Nanobody design against a Sporomusaceae zinc ABC transporter ATP-binding protein

A tryptophan on a short helix was the landmark of this site on the ATP-binding protein of a zinc ABC transporter from Sporomusaceae. The rest of the site combined hydrophobic side chains, an accessible stretch of strand backbone, a glycine-rich loop and several charged residues. All structures and outcomes here were computed rather than measured, so each statement about binding is a prediction drawn from a modelled interface.

Target sequence: MNVFELNDISFSYLQGNVVFEKVTMTIPKGRFLAMVGPNGAGKSTLLKLCVGLLKPNSGVVKVFDTPISQYKDWSKVVYIAQQTLRDRNFPVTVEEVVAMGRVAAVGIGGKLKNADHEMIEEAISTVGLQNLRRRMIGELSGGQQQRVAIAKALAAKPEALLLDEATSGVDTETREAIYDLLRNINRMSGTSIIMVSHDVERIVRYADDIASIDGGLSYYGTASAFQCQCDLRKGNITGQVEWGKRSHA

Starting nanobody (VHH, 120 residues): QVQLQESGGGLVQAGGSLRLSCAASGSIFRIIYTDWDRQAPGKQRELVATIYSNGRTYYADSVKGRFTISRDNAKNTVYLQMNSLKPEDTAVYYCNALVRINPGVEYSYWGQGTQVTVSS

In silico complex, binder last:
């Protein structure tokens, strides 16, 4: 079963400015996929196509093996946009932000129930912020704010979690702690994770698969095979071992 | 597919009032919150007021007591009632909303802005 499938996807923002031309790829369920590549190469565009924020010019997107036009179980998919919390100067607490992750579970005008509060508490605990639940977001470090965004997403109980550069603007140790947290979520619950990252050298150690976006899809395979390829391009390692590869295009 | 359209700006004398509207249209499952921000020439954009899906509100200190944010859920429209206007309230006012287009996917949208000018 696949969480996402792109079949012959072509997309451009403007006439003649092509981002993708007939791109085909499948993303298996239950994997931690890192999307890497230069800024502006189409990483965020691909995520937006997967979740219906953008519509392809041609081709078909499938979500959990269903064409996106017919897909209805959107509670299973959570997308965290780049800099969602960074652009907000909210006087709100950690638990209030995480509670926003339960808004789809309540009807219009409805209130959170005891089960929702338990899910909020569990999500906060999963990201290690239980002692900060009543703290104002503005008082948190950048890394702590990113953990709040992840907790908000977890409160929705997703089967797929897409993160669009959620570690931008934080130090290396903090980014690595976030990658480890996401790997643990993937391993413990089987939640599919797709993450755009600039930190190729570190995220490759946590992800199962790498998709390199550079003039379209230039690599798609296991993280170990990608790391082996990168080492060969640096010219310091003999390239005699081929292992764990997954090849597309 | 989600669009925000501001209206209600204009020229008003100091001490006067204006009511801004931000109408949201398109594929909307839920609006999580709506902000009014403003930006005066040569100044940084600042948050003016917020209304959350649960009805909680926030106001910047500079407008507290003079401005009221409200919403009409049936029309997907948020209002900013601006009373006792001062020349320093002169700015382009923008609405920004965190919109959930379906139960799991949300994105932040901005309107194009509406000019408010308060003459002394």
């Amino acid at each position: 079963m696949n969480v996402f499938e792109l079949n012959d996807i072509s997309f451009s923002y403007l006439q003649g400015n092509v981002v993708f031309e007939k791109v085909t790829m499948t993303i298996p369920k239950g994997r931690f996929l890192a999307m890497v590549g230069p800024n502006g190469a189409g990483k965020s565009t691909l995520l937006k196509l997967c979740v219906g924020l953008l519509k392809p010019n041609s081709g078909v997107v499938k979500v959990f093996d269903t064409p996106i036009s017919q897909y209805k179980d959107w509670s299973k998919v959570v997308y965290i946009a780049q800099q969602t919390l960074r652009d907000r100067n909210f006087p709100v607490t950690v638990e209030e932000v995480v509670a926003m992750g339960r808004v789809a579970a309540v009807g219009i005008g409805g209130k959170l129930k005891n089960a929702d509060h338990e899910m909020i508490e569990e999500a906060i605990s999963t990201v290690g912020l239980q002692n900060l639940r009543r703290r104002m977001i503005g008082e948190l470090s950048g890394g702590q704010q990113q953990r709040v965004a992840i907790a908000k997403a977890l409160a929705a109980k997703p089967e797929a979690l897409l993160l669009d550069e959620a570690t931008s603007g934080v130090d290396t140790e903090t980014r690595e702690a976030i990658y480890d947290l996401l790997r643990n979520i993937n391993r413990m619950s089987g939640t599919s994770i797709i993450m755009v990252s600039h930190d190729v050298e570190r995220i490759v150690r946590y992800a199962d698969d790498i998709a390199s976006i550079d003039g379209g899809l230039s690599y798609y395979g296991t993280a170990s095979a990608f790391q082996c390829q990168c080492d060969l391009r640096k010219g310091n390692i003999t390239g005699q071992v081929e292992w764990g590869k997954r090849s597309h295009a | 597919q989600v669009q925000l359209q501001e209206s209600g700006g204009g020229l008003v004398q100091a001490g006067g009032s204006l009511r801004l509207s931000c109408a949201a249209s398109g594929s909307i499952f839920r609006i999580i919150y709506t902000d009014w921000d403003r930006q005066a020439p040569g100044k940084q954009r600042e948050l003016v007021a917020t209304i959350y899906s649960n009805g909680r509100t926030y106001y910047a200190d500079s407008v507290k007591g003079r401005f009221t944010i409200s919403r009409d859920n049936a029309k997907n429209t948020v209002y900013l009632q601006m009373n006792s206007l001062k020349p320093e309230d002169t700015a382009v006012y923008y609405c920004n909303a965190l919109v959930r287009i379906n139960p799991g996917v949300e994105y932040s949208y901005w309107g194009q802005g509406t000019q408010v000018t308060v003459s002394s």

Residues are numbered sequentially along each chain, not by an antibody scheme. In the starting model, the binder's CDR3 lay along target Leu53, Trp74 and Tyr79. CDR1 and CDR2 covered the target helix bearing Met100, Val103 and Ala104 and the loop bearing Phe90 and Pro91. Each candidate was made from the best design so far, called the parent, and compared with it. All changes were in the binder.

1. Following Arg56→Ile + Gly104→Phe, the binder was predicted to bind much more weakly. In the parent, Arg56 in CDR2 formed a salt bridge with target Glu96 and a hydrogen bond to the backbone of target Pro91. Gly104 in CDR3 made backbone-to-backbone hydrogen bonds with target Trp74 and Tyr79. Isoleucine cannot replace the arginine's polar contacts, and phenylalanine may have been too bulky for such a close backbone approach. The candidate had no reliable pose, and either change could have been responsible.

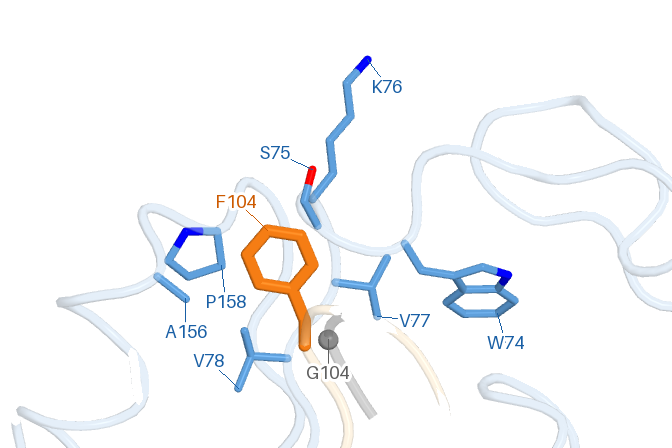
Gly104→Phe laid onto the parent's pose near target Trp74, Ser75, Val77 and Val78, with the old side chain gray, the new one orange and target residues blue. Throughout, dashed lines are the polar contacts of just the one model drawn; a bond that most other predictions lack is treated as absent in the text.

2. Carrying Ile32→Lys, the binder was severely impaired in predicted binding. Ile32 in CDR1 had rested against target Met100 and Val103, and with lysine there the model found no convincing placement for the nanobody. The likely cause was a charge forced onto a hydrophobic patch, where it would shed water without gaining a partner.

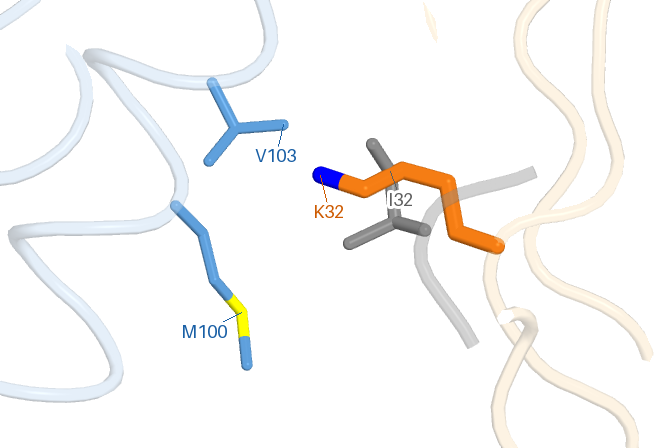
Ile32→Lys beside target Met100 and Val103.

3. With Arg56→Thr + Asn102→Ile, the binder was expected to hold the target far less tightly. Threonine is too short and lacks the charge to reproduce the Arg56 salt bridge with target Glu96. In CDR3, isoleucine replaced a polar side chain that had lain against target Trp74. No dependable pose emerged. Both candidates lacking Arg56 had now fared badly, which suggested that it mattered, but each also carried a second change.

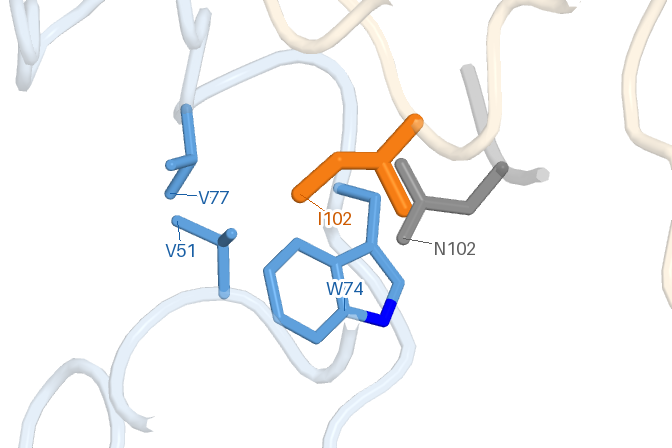
Asn102→Ile laid onto the parent's pose near target Val51, Trp74 and Val77.

4. The prediction for Gly104→Asp placed it far below the parent. This change alone left the complex without a credible pose, where the glycine had bonded to the backbone of target Trp74 and Tyr79. Since both an aromatic and an acidic replacement had appeared in candidates that lost their pose, the position probably had little room for a side chain or needed a backbone shape that glycine adopts easily.

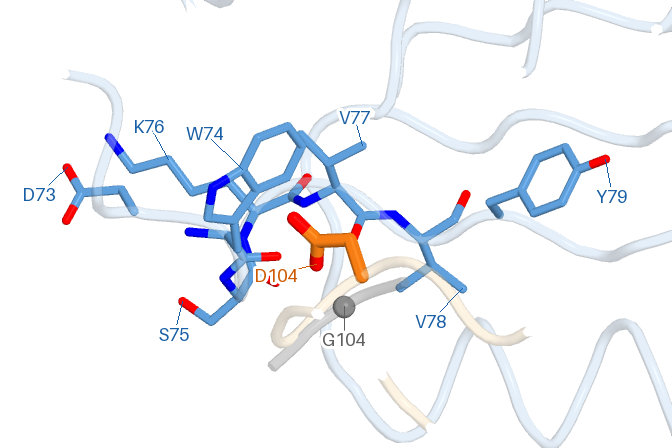
Gly104→Asp laid onto the parent's pose beside the target stretch from Asp73 to Tyr79.

5. The model suggested that Tyr109→Phe left affinity lower than before. This CDR3 residue only grazed target Leu53, with or without its hydroxyl, so the contacts did not explain the drop. The starting design remained the parent.

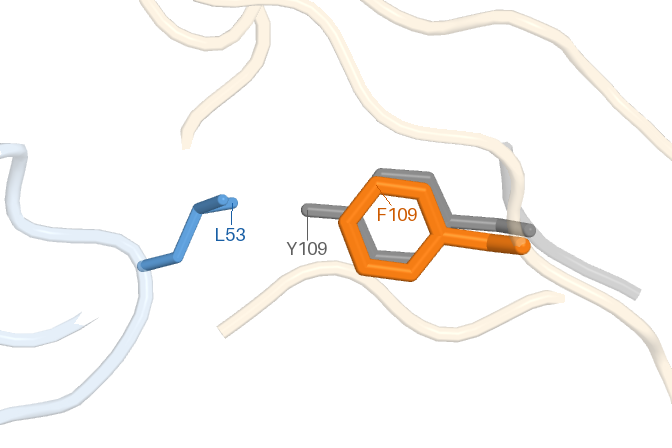
Tyr109→Phe near target Leu53.

6. Following Tyr33→Leu + Arg100→Leu, the binder was predicted to bind more strongly. Arg100 in CDR3 had sat close to target Lys152, positive against positive. Leucine removed that pairing and packed against target Ala104. In CDR1, Leu33 kept the tyrosine's contact with target Phe90 but gave up its hydrogen bond and packing with target Arg88. Binder Arg30 and Ile32 also stopped packing against target Val103. Relief of charge repulsion was a plausible source of the gain, although neither change was tested alone. This candidate became the parent.

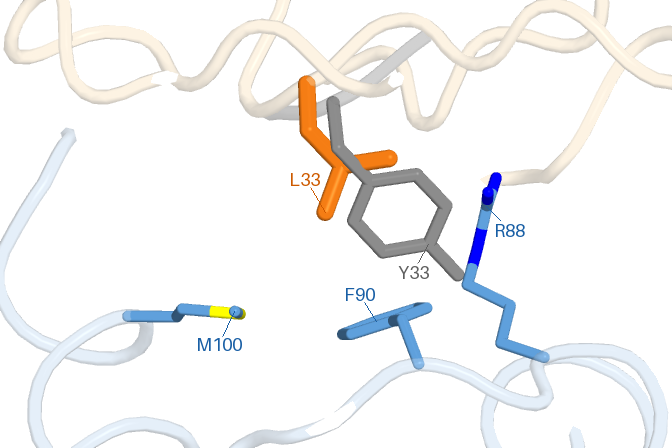
Tyr33→Leu among target Arg88, Phe90 and Met100.

7. Carrying Arg30→Ile + Leu33→Tyr, the binder was improved in predicted binding. Arg30 in CDR1 had hydrogen-bonded to the backbone of target Val103 and Val106 and touched target Ile108. Isoleucine traded those bonds for packing across target Val103, Gly107 and Ile108, a largely nonpolar surface suited to a branched hydrocarbon. The restored Tyr33 lay against target Met100, whereas the leucine had contacted target Phe90. Binder Ser53 in CDR2 also gained a backbone hydrogen bond with target Gly109. The credit could not be divided between the two changes, and both were carried forward.

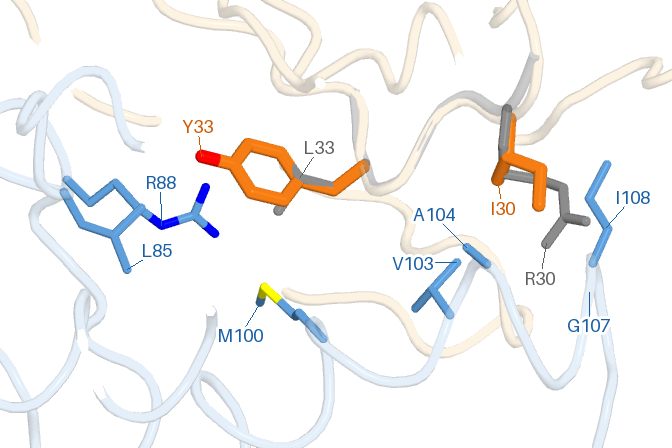
Arg30→Ile + Leu33→Tyr with target Arg88, Met100, Val103, Gly107 and Ile108.

8. With Ile30→Phe + Tyr52→Ser, the binder was expected to hold the target less tightly. Phe30 still reached target Val103 and Ile108 but no longer Gly107. In CDR2, Tyr52 had covered target Met100, while the small serine made no lasting contact. The backbone bond between binder Ser53 and target Gly109 disappeared too. A poorer fit at position 30, the missing ring at 52, or both could account for the result.

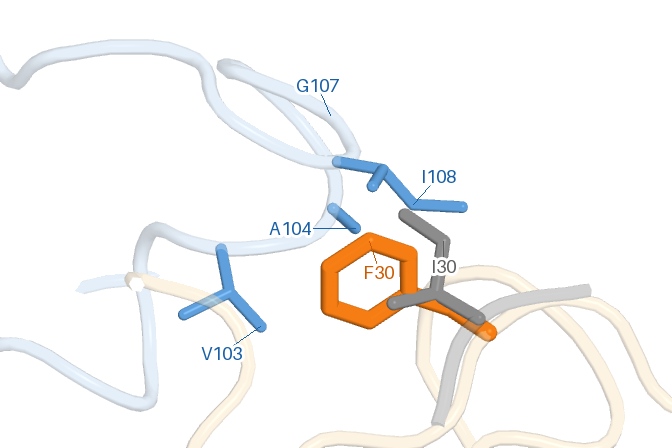
Ile30→Phe beside target Val103, Ala104, Gly107 and Ile108.

9. The prediction for Asn102→Arg placed it above the parent. Arginine kept the asparagine's contact with target Trp74 and added a hydrogen bond to the backbone of target Val51. Its length probably let it lie along the ring while its tip reached a carbonyl. Binder Ile32 regained target Val103, but CDR3 gave up some contacts: Ile101 with target Leu53, Val105 with target Val51, and the backbone bond from Gly104 to target Trp74. This single change was a net gain and entered the parent.

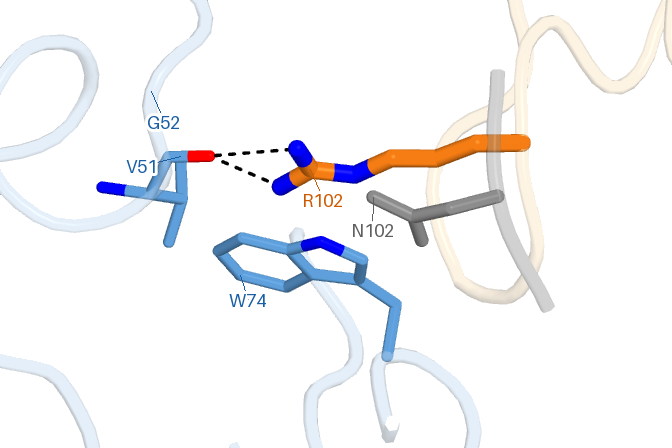
Asn102→Arg beside target Val51, Gly52 and Trp74.

10. The model suggested that Tyr58→Gly + Pro103→Asp left affinity far lower than before. Tyr58 in CDR2 had packed against target Pro91, whereas glycine merely brushed target Phe90. Asp103 still touched target Trp74 and Ser75, but brought a charge and lacked the proline ring that may have braced CDR3. Binder Leu47 and Tyr52 picked up contacts with target Arg88, while Tyr52 lost target Phe90 and Ile32 lost target Val103. The interface appeared to have shifted, and the effects of the two changes could not be separated.

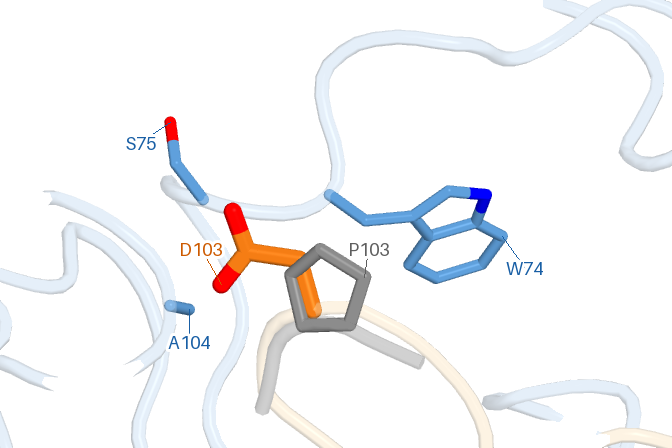
Pro103→Asp with target Trp74, Ser75 and Ala104.

11. Following Ile30→Leu + Asn54→Lys, the binder was predicted to bind much more weakly. Of the isoleucine's three target partners, leucine kept Val103 and lost Gly107 and Ile108. Binder Ile32 also came away from target Val103. Position 54 in CDR2 only skimmed the target's glycine-rich loop with either side chain. As with phenylalanine, the reduced contact hinted that shape mattered at position 30 as well as hydrophobicity, though the added lysine may have contributed.

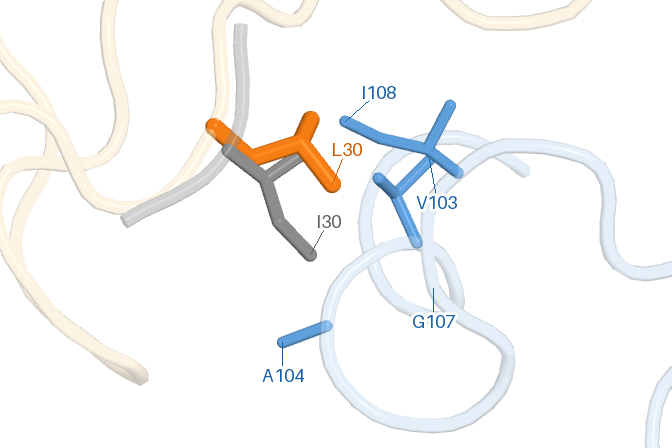
Ile30→Leu near target Val103, Ala104, Gly107 and Ile108.

12. Carrying Phe29→Asn, the binder was impaired in predicted binding. Phe29 in CDR1 had packed against target Ala104, and asparagine held no stable contact with the target. A short polar side chain was probably a poor substitute for a ring covering the alanine's methyl group.

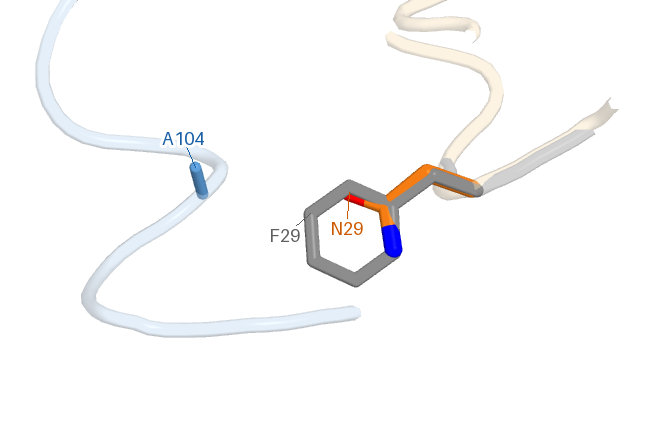
Phe29→Asn near target Ala104.

13. With Phe29→Val, the binder was expected to hold the target far less tightly. Valine also failed to keep the contact with target Ala104, and new packing between binder Tyr107 and target Leu53 did not compensate. Hydrophobic character was apparently not enough without the reach of phenylalanine. The contacts did not show why valine cost more than asparagine.

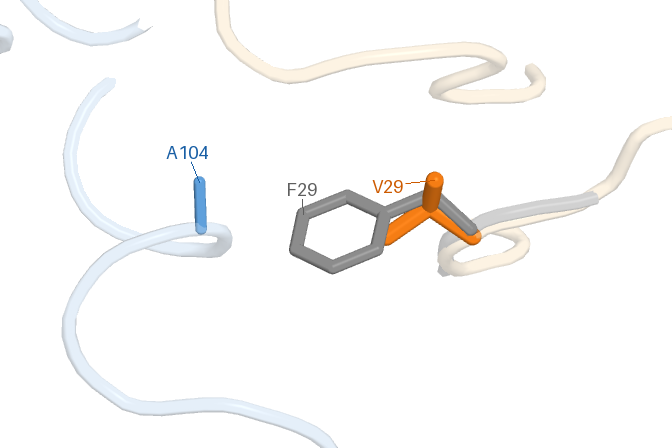
Phe29→Val near target Ala104.

14. The prediction for Val105→Gly placed it far below the parent. Val105 in CDR3 had sat against target Leu53, and glycine left no side chain to do so. Binder Tyr107 gained contacts with target Leu53 and Tyr79, while binder Tyr52 lost target Phe90. The change probably removed a hydrophobic anchor, and a second glycine next to Gly104 may also have loosened the loop.

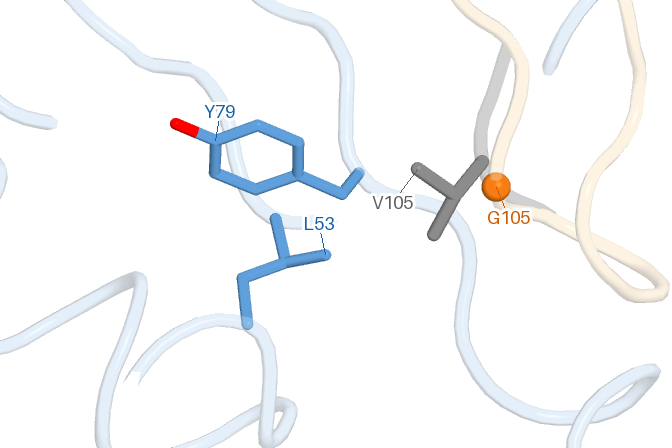
Val105→Gly with target Leu53 and Tyr79.

15. The model suggested that Ile101→Phe + Arg102→Ile left affinity far lower than before. Phe101 packed against target Leu53, which the isoleucine had scarcely reached, and binder Tyr107 gained target Ala81. Ile102 stayed on target Trp74 but could not make the arginine's hydrogen bond to the backbone of target Val51, and binder Pro103 lost target Ser75. The missing bond fitted the earlier benefit of arginine here, but the phenylalanine could not be ruled out as a cause.

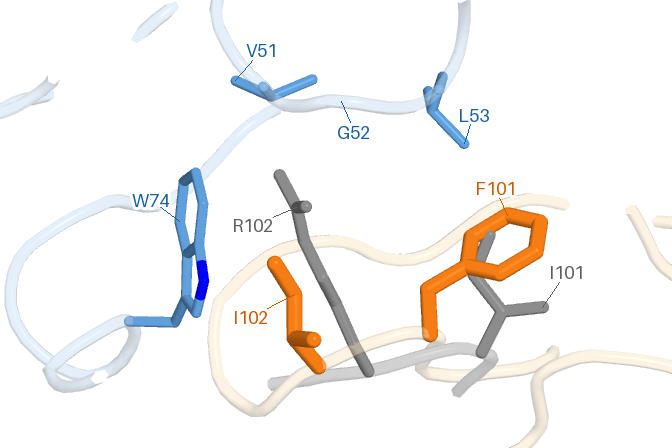
Ile101→Phe + Arg102→Ile with target Val51, Gly52, Leu53 and Trp74.

Candidate 9 was the best design overall. It differed from the start by Arg30→Ile + Arg100→Leu + Asn102→Arg, had a confidently modelled interface, and was predicted to bind far better than the starting nanobody.

Final sequence: QVQLQESGGGLVQAGGSLRLSCAASGSIFIIIYTDWDRQAPGKQRELVATIYSNGRTYYADSVKGRFTISRDNAKNTVYLQMNSLKPEDTAVYYCNALVLIRPGVEYSYWGQGTQVTVSS

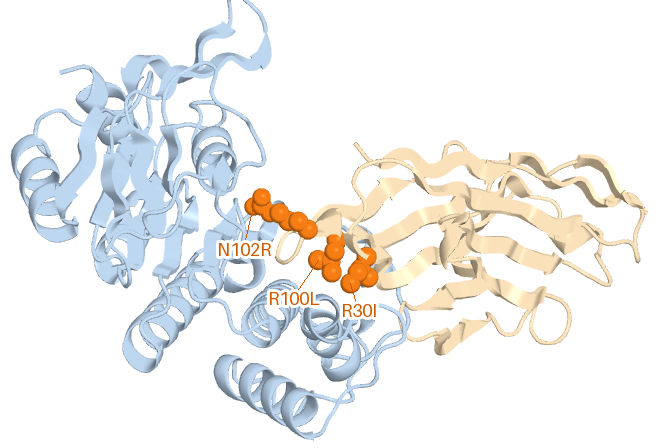
The final complex, with the target pale blue, the binder pale orange and the side chains that differ from the start as orange spheres.

The predictions favored hydrophobic cover of the target's Met100–Ala104 helix and the loop after it. Binder position 29 needed the reach of phenylalanine, and position 32 an uncharged, nonpolar side chain. Ile30, Tyr33, Tyr52 and Leu100 completed this cover, with Tyr58 on target Pro91, though these were only ever changed in pairs. Around target Trp74, the models favored a long hydrogen-bond donor at binder position 102, glycine at 104 to meet the backbone of target Tyr79, and valine at 105 against target Leu53, with Pro103 retained in the loop.

The final model also paired opposite charges: binder Asp35 with target Arg86, binder Arg56 with target Glu96, and binder Glu106 with target Lys152. The predictions argued against charge at position 32, a side chain at 104, smaller residues at 29 or 105, and loss of the Tyr109 hydroxyl. More tentatively, they disfavored replacing Arg56 or placing a positive charge next to target Lys152.